# Substitutions in a minibinder directed against the endoribonuclease YoeB

The starting design was a 68-residue minibinder, modelled with its first strand paired against the N-terminal strand of the bacterial endoribonuclease YoeB. All structures and binding effects were computed, and none was measured.

Target sequence: MKIVWDENAWDDYVWWQGQDRKILRRINALIQDIARNGNEGIGKPEPLKHGFQGYWSRRINDEHRLVYRTTGDEIRVAQCRYHYGR

Starting binder sequence: MAKKKPRIVYEDDLGPDGIEPTVRAFTGDADPRLIAEINEKDGRVELSPNATDDEKIVALRLFAKAYQ

A model of the two together, with the target as the first chain:
């Protein structure tokens, strides 16, 4: 299975590598859960609408979300820092 | 004509032991081309001969940030 990082999502992921390994491990755990369980699982999966139709959110912590979509055998990550909106 | 910043997409594989250490950078266009590959475990970088100099520079900057 492939993980496809949009440029902004990769920038976020690299930022976490230099900041907080616990957050990085949480992101990795969420990705593994997506691969195993799809859009049901840990982190309160929530479908997104409007400009993010087709995307889902999982909670990294109170402040940060993993925004992703699944297509075939790929997990496409749109971002993994901040909220997608309020 | 002024040069444009290329749009880059990054890929890795999810294996049974977690995310694999090899990361590949591609152009984000409809016909993606490999730009570069890095192994995050040992830092080895391979650049595609088909990538432009500007594409290589952008991809390598983000890889270099990961190892600083």
């Amino acid at each position: 299975m492939k993980i496809v990082w949009d440029e902004n999502a990769w920038d976020d992921y690299v930022w976490w590598q230099g900041q907080d390994r616990k957050i990085l491990r949480r992101i990795n755990a969420l990705i593994q859960d997506i691969a195993r369980n799809g859009n049901e699982g840990i982190g309160k999966p929530e479908p997104l609408k409007h400009g993010f139709q087709g995307y889902w959110s999982r909670r990294i912590n109170d402040e940060h979300r993993l925004v992703y979509r699944t297509t075939g055998d790929e997990i496409r990550v749109a971002q993994c820092r901040y909220h997608y909106g309020r | 004509m002024a040069k444009k910043k290329p749009r880059i997409v990054y890929e890795d594989d999810l294996g049974p032991d977690g995310i694999e250490p090899t990361v590949r950078a591609f152009t984000g266009d409809a016909d993606p081309r490999l730009i570069a590959e890095i192994n995050e475990k040992d830092g080895r970088v391979e650049l595609s001969p088909n990538a432009t100099d500007d594409e290589k520079i952008v991809a390598l900057r983000l890889f270099a940030k990961a190892y600083q």

Binder Tyr10, Asp12 and Leu14 formed backbone hydrogen bonds with target Trp5, Ile3 and Met1, respectively. Binder Tyr10, Val23 and Leu62 gathered around Trp10 on a target helix. Salt bridges joined binder Arg7 to target Asp6 and binder Glu11 to target Lys2. Each variant was built from and compared with the incumbent, the best design up to that point.

## 1. Tyr10Phe

When Tyr10Phe was applied to the binder, predicted binding stayed about flat. Phenylalanine kept the backbone bond to target Trp5 and the packing against target Trp5 and Trp10, suggesting that the hydroxyl was dispensable. The starting design remained the incumbent.

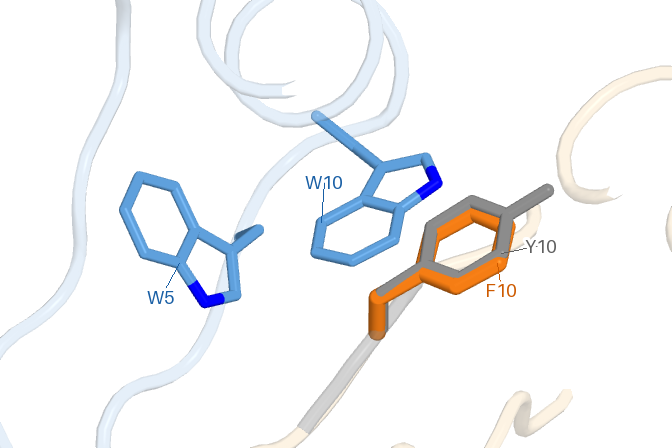
Binder Tyr10Phe is shown with the old side chain in gray, the new one in orange, and target Trp5 and Trp10 in blue. Here and below, any dashes link polar atoms that lie close in one sampled model; the text goes by what most predictions agree on, which may be fewer bonds.

## 2. Val9Trp and Gly18Asn

In the Val9Trp, Gly18Asn variant, predicted recognition of the target was far poorer than in the incumbent. Binder Val9, on the first strand, had only grazed target Val4 and Trp5, as loop residue Gly18 had grazed target Gln32. The variant could not be placed reliably on the target, leaving the cause unresolved, and it was dropped.

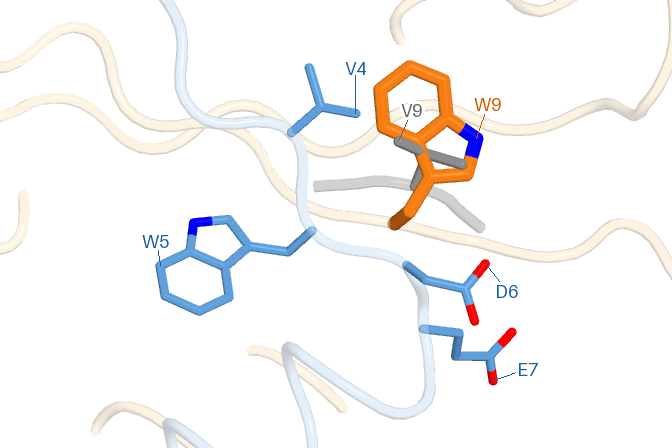
Binder Val9Trp is overlaid on the earlier pose beside target Val4, Trp5, Asp6 and Glu7.

## 3. Tyr10Ala and Glu40Gly

Tyr10Ala with Glu40Gly was predicted to be strongly affinity-reducing and was discarded. No dependable binding mode emerged. Alanine removed the ring that had lain against target Trp5 and Trp10, while glycine removed a loop side chain that had hydrogen-bonded to target Gln17. Either loss could have contributed.

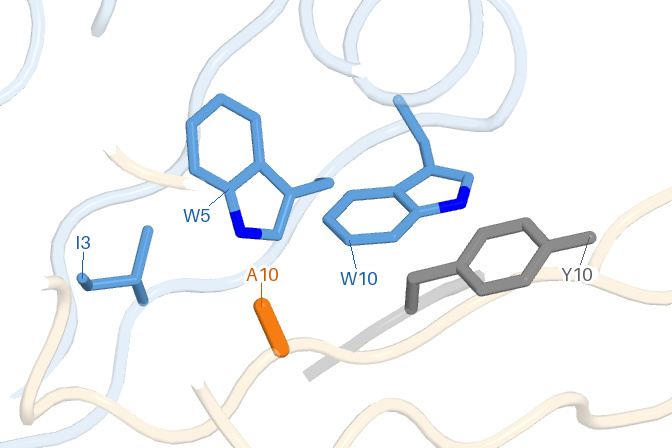
Binder Tyr10Ala is overlaid on the earlier pose beside target Ile3, Trp5 and Trp10.

## 4. Lys5Asn

With Lys5Asn in the binder, computed binding was essentially unchanged. Neither side chain made a persistent target contact from this loop position, which was consistent with the neutral result. The substitution was not kept.

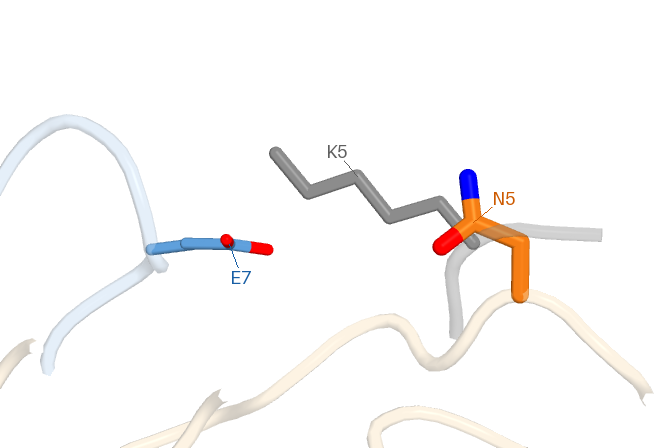
Binder Lys5Asn is shown with target Glu7.

## 5. Asp12Met

In the Asp12Met variant, modelled recognition was poorer than in the incumbent. This strand position kept its backbone bond to target Ile3 but lost its packing there and its hydrogen bond to target Trp5. Methionine instead lay against target Trp5, Trp10 and Tyr13. The added nonpolar contact apparently did not compensate for losing a polar partner for the indole, and Asp12 was retained.

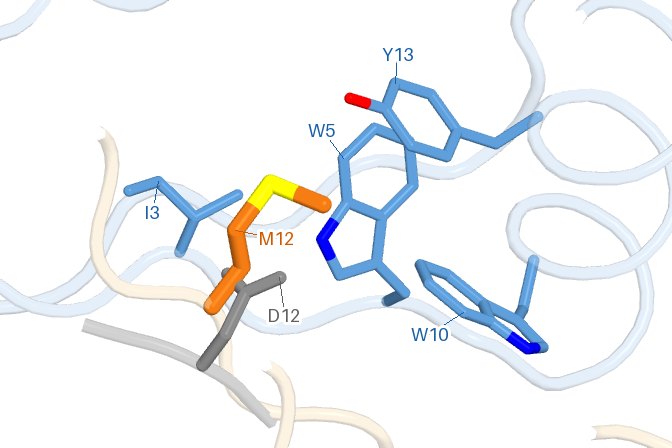
Binder Asp12Met is shown with target Ile3, Trp5, Trp10 and Tyr13.

## 6. Val9Tyr, Asp12Leu and Glu40Tyr

The combination of Val9Tyr, Asp12Leu and Glu40Tyr was predicted to reduce affinity sharply and was rejected. Its placement on the target was uncertain. Like methionine, leucine could not accept a side-chain hydrogen bond from target Trp5, but its effect could not be separated from that of the bulky tyrosines.

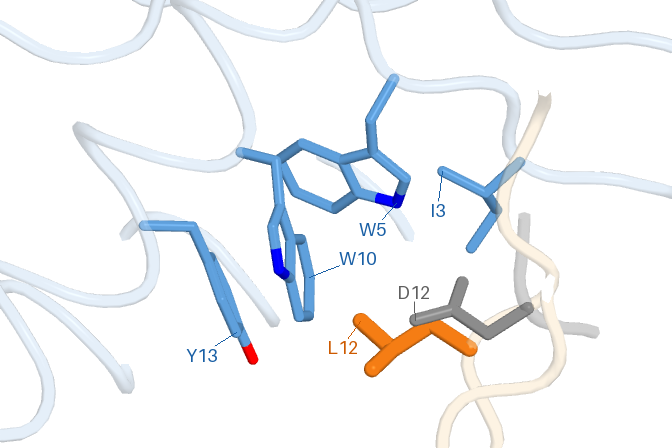
Binder Asp12Leu is shown with target Ile3, Trp5, Trp10 and Tyr13.

## 7. Val9Asn and Leu14Ser

When Val9Asn and Leu14Ser were applied, predicted binding fell steeply, and the incumbent stood. No well-defined complex was obtained. Binder Leu14 had reached from its loop to target Ile3 and Gln32, packing that a small polar serine would struggle to replace. Asparagine also generally suits a strand less well than valine, so both changes were plausible causes.

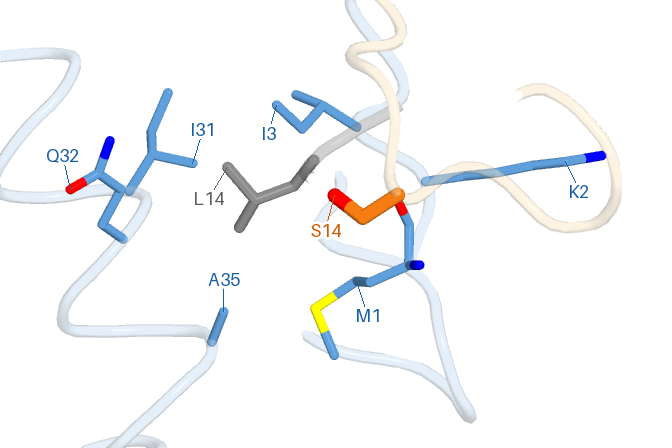
Binder Leu14Ser is overlaid on the earlier pose beside target Met1, Lys2, Ile3, Ile31, Gln32 and Ala35.

## 8. Lys5Arg and Asp12Gln

In the Lys5Arg, Asp12Gln variant, predicted recognition improved over the incumbent. Binder Gln12 gave up packing against target Ile3 but preserved both the backbone bond to it and the hydrogen bond to target Trp5. Binder Leu14 gained contact with target Met1, while Arg5 had no lasting partner in this model. A neutral amide thus appeared able to fill the polar role of aspartate, although neither substitution was tested alone. Both were carried forward.

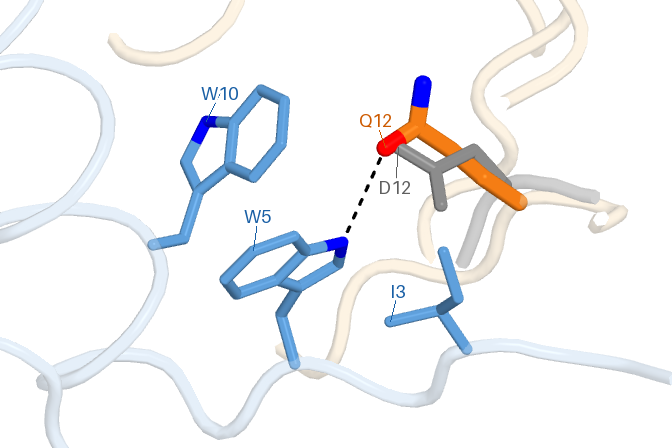
Binder Asp12Gln is shown with target Ile3, Trp5 and Trp10.

## 9. Val9Met and Gly18Leu

Val9Met with Gly18Leu was computed to be roughly affinity-neutral. Methionine rested against target Asp6, whereas leucine, like the glycine before it, only brushed target Gln32. Binder Leu14 also gained contact with target Ile31, and binder Pro16 a backbone hydrogen bond to target Arg36. These additions brought no evident benefit, and the pair was not adopted.

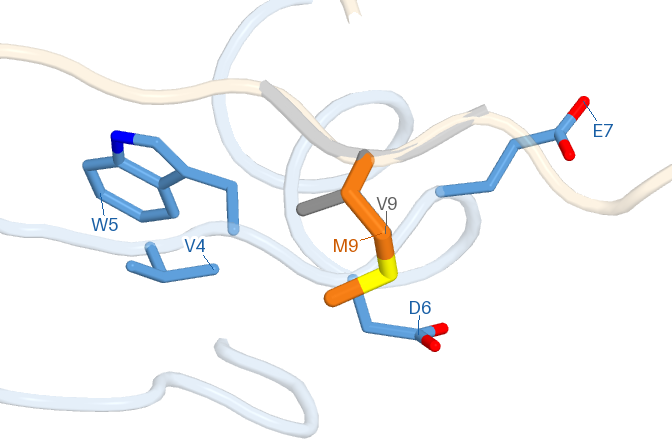
Binder Val9Met is shown with target Val4, Trp5, Asp6 and Glu7.

## 10. Ile19Lys and Leu62Arg

Applying Ile19Lys and Leu62Arg left predicted binding about level. Binder Lys19 kept the loop's packing against target Ile3 and Asn28, reached target Trp5, and hydrogen-bonded to target Tyr13 and Asn28. On the binder helix, Arg62 replaced a leucine that was by then only lightly engaged and formed salt bridges with target Glu7 and Asp11. The cost of removing water from these charged groups may have offset the new interactions. Neither substitution was kept.

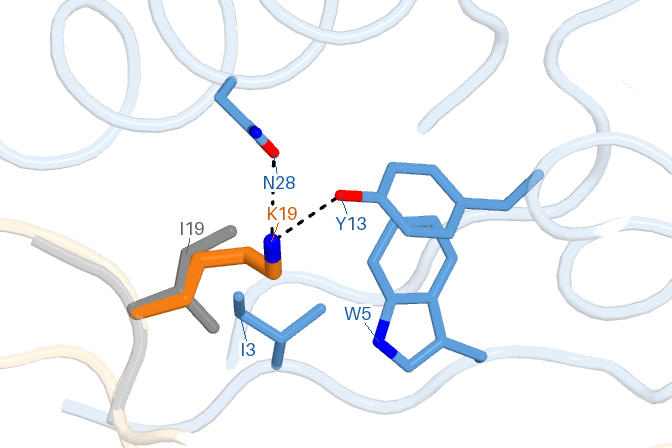
Binder Ile19Lys is shown with target Ile3, Trp5, Tyr13 and Asn28.

## 11. Glu11Val

In the Glu11Val variant, modelled recognition was about equal to that of the incumbent. The strand glutamate had paired with target Lys2 but also sat near the like charge of target Glu74. Valine packed against target Lys2 and Val4, while binder Asp13 took over the salt bridge. The exchanges seemed to balance, and Glu11 stayed.

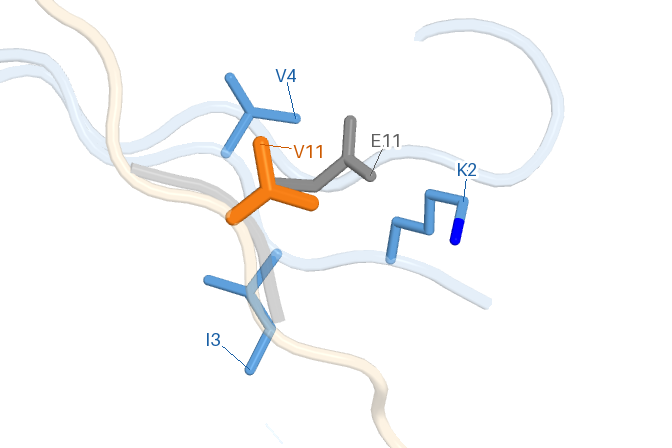
Binder Glu11Val is shown with target Lys2, Ile3 and Val4.

## 12. Tyr10Leu, Gly28Asp and Tyr67Leu

Together, Tyr10Leu, Gly28Asp and Tyr67Leu were predicted to be affinity-enhancing. Binder Leu10 preserved the backbone bond to target Trp5 and the packing against target Trp5 and Trp10. In a binder loop, Asp28 formed a new salt bridge with target Arg76 despite lying near target Asp6. Binder helix position 67 still made no stable contact.

Elsewhere, binder Leu62 and Ala66 gained contacts with target Trp10, while binder Arg7 and Ile8 lost bonds to target Asp6 and Glu7, respectively. A smaller residue at position 10 may have let the helix settle closer, but no single substitution could be credited. This variant became the incumbent.

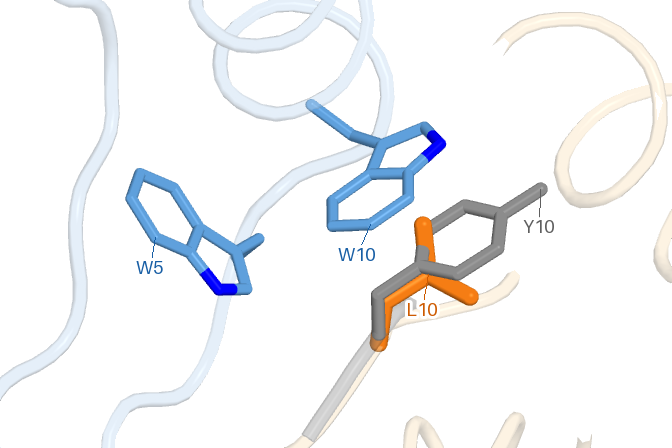
Binder Tyr10Leu is shown with target Trp5 and Trp10.

## 13. Leu10Phe, Ile19His and Glu40Asn

When Leu10Phe, Ile19His and Glu40Asn were introduced, computed binding went down. Phenylalanine added contact with target Glu7 and histidine with target Asn28, while binder position 40 remained marginal. Binder Leu62, however, lost its packing against target Glu7 and its backbone hydrogen bond to target Trp10. The larger ring may have shifted the helix, although the other changes could not be excluded. The set was discarded.

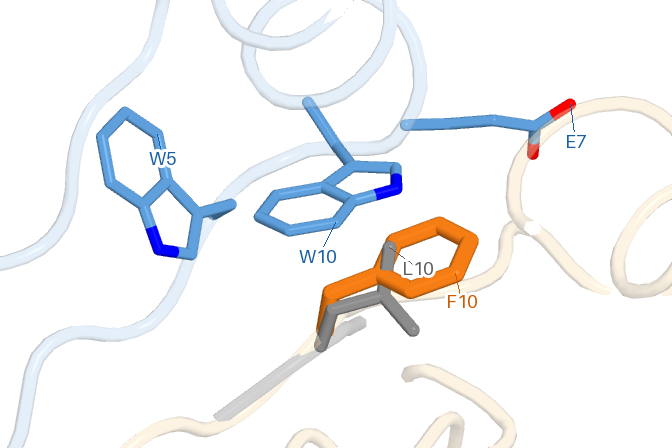
Binder Leu10Phe is shown with target Trp5, Glu7 and Trp10.

## 14. Ala30Asp and Ala66Leu

In the Ala30Asp, Ala66Leu variant, predicted recognition roughly matched that of the incumbent. Binder loop position 30 had no consistent partner before or after. Leucine extended the helix contact from target Trp10 to target Val14 without apparent advantage, and both alanines were retained.

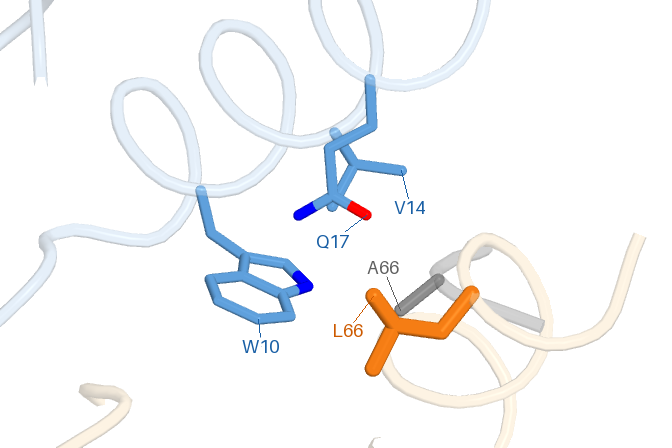
Binder Ala66Leu is shown with target Trp10, Val14 and Gln17.

## 15. Leu62Ala

Leu62Ala was predicted to enhance affinity and was carried forward. Alanine gave up packing against target Glu7 and Trp10 but kept the backbone hydrogen bond to that tryptophan, and binder Asp13 gained a salt bridge with target Lys2. As with the arginine tried earlier, side-chain contacts at this helix position seemed to count for little. The contacts did not fully explain the gain.

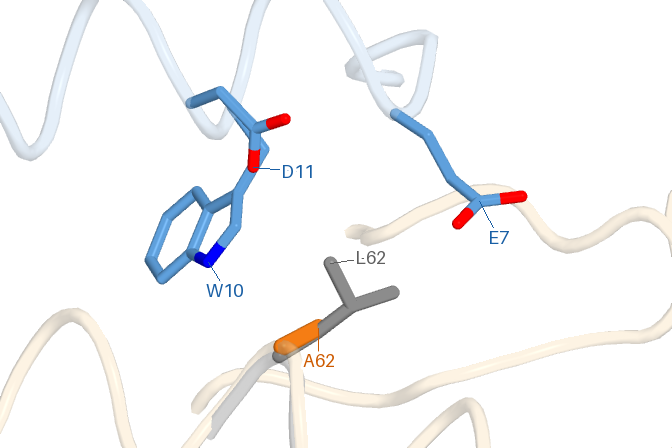
Binder Leu62Ala is shown with target Glu7, Trp10 and Asp11.

## 16. Leu10Tyr, Gly18Glu and Glu37Phe

With Leu10Tyr, Gly18Glu and Glu37Phe applied, predicted binding declined. Tyrosine made the same contacts as leucine, binder Glu18 only skimmed target Gln32, and Phe37 on the binder's third strand found no regular partner. Binder Leu14 and Gly15 gained contacts with target Ile31 and Gln32, but binder Asp13 lost its salt bridge and Ala62 its hydrogen bond to target Trp10. The latter loss echoed variant 13, again suggesting that a ring at position 10 hindered the helix. None of the substitutions was kept.

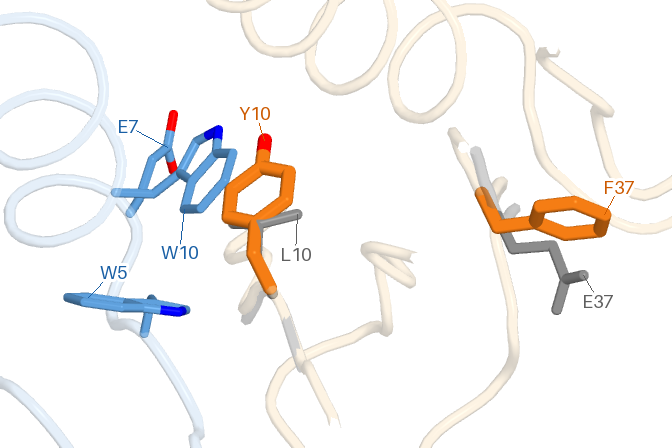
Binder Leu10Tyr and Glu37Phe are shown with target Trp5, Glu7 and Trp10.

## 17. Ile8Lys, Glu11Asp and Asp28Tyr

In the Ile8Lys, Glu11Asp, Asp28Tyr variant, modelled recognition was far poorer than in the incumbent. On the binder strand, Lys8 still lay against target Glu7 but lost the backbone hydrogen bond to it, and the shorter Asp11 touched target Val4 instead of pairing with target Lys2. Binder Tyr28 forfeited the salt bridge to target Arg76. These polar losses may have acted together, and the variant was rejected.

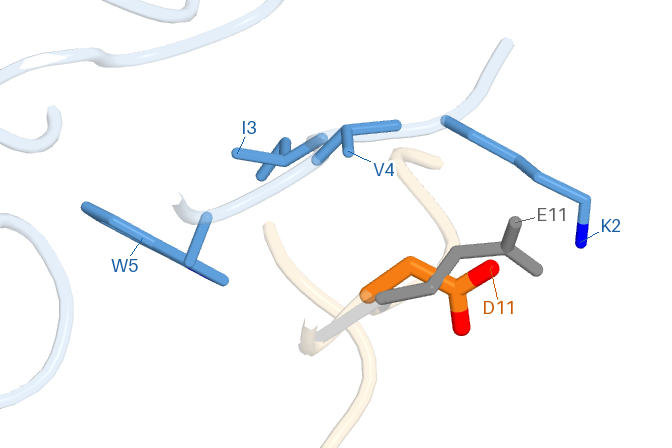
Binder Glu11Asp is shown with target Lys2, Ile3, Val4 and Trp5.

## The final design and the preferences of the target

Variant 15 was the best design overall, with predicted binding far better than that of the start. It carried Lys5Arg, Tyr10Leu, Asp12Gln, Gly28Asp, Leu62Ala and Tyr67Leu, and its interface was modelled with confidence.

Final binder sequence: MAKKRPRIVLEQDLGPDGIEPTVRAFTDDADPRLIAEINEKDGRVELSPNATDDEKIVALRAFAKALQ

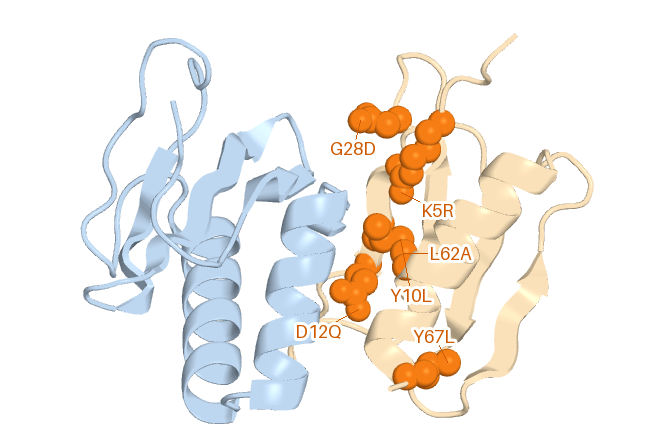
The whole final complex is shown with the target in pale blue, the binder in pale orange, and the side chains that differ from the start as orange spheres.

The predictions favored a binder that paired with the target's N-terminal segment through backbone hydrogen bonds at positions 8, 10, 12 and 14. Position 10 suited a hydrophobic side chain against target Trp5 and Trp10, with leucine present in the best combinations. Position 12 suited a polar partner for target Trp5, such as glutamine. Binder Leu14 and Ile19 covered target Ile3, binder Val23 and Ala66 flanked target Trp10, and a small residue was preferred at position 62. Around this core, the final model paired binder Arg5 with target Glu7, binder Glu11 and Asp13 with target Lys2, binder Asp28 with target Arg76, and binder Lys65 with target Asp11.

The predictions disfavored a nonpolar side chain at binder position 12. On the weaker evidence of combined substitutions, they also disfavored very small residues at positions 10 and 14, large aromatics at position 9, the return of a ring to position 10 once the helix had bonded to target Trp10, and the joint loss of polar contacts at positions 8, 11 and 28. Overall, they favored preserving the strand pairing and the hydrogen bonds to the target tryptophans over adding contacts with larger side chains.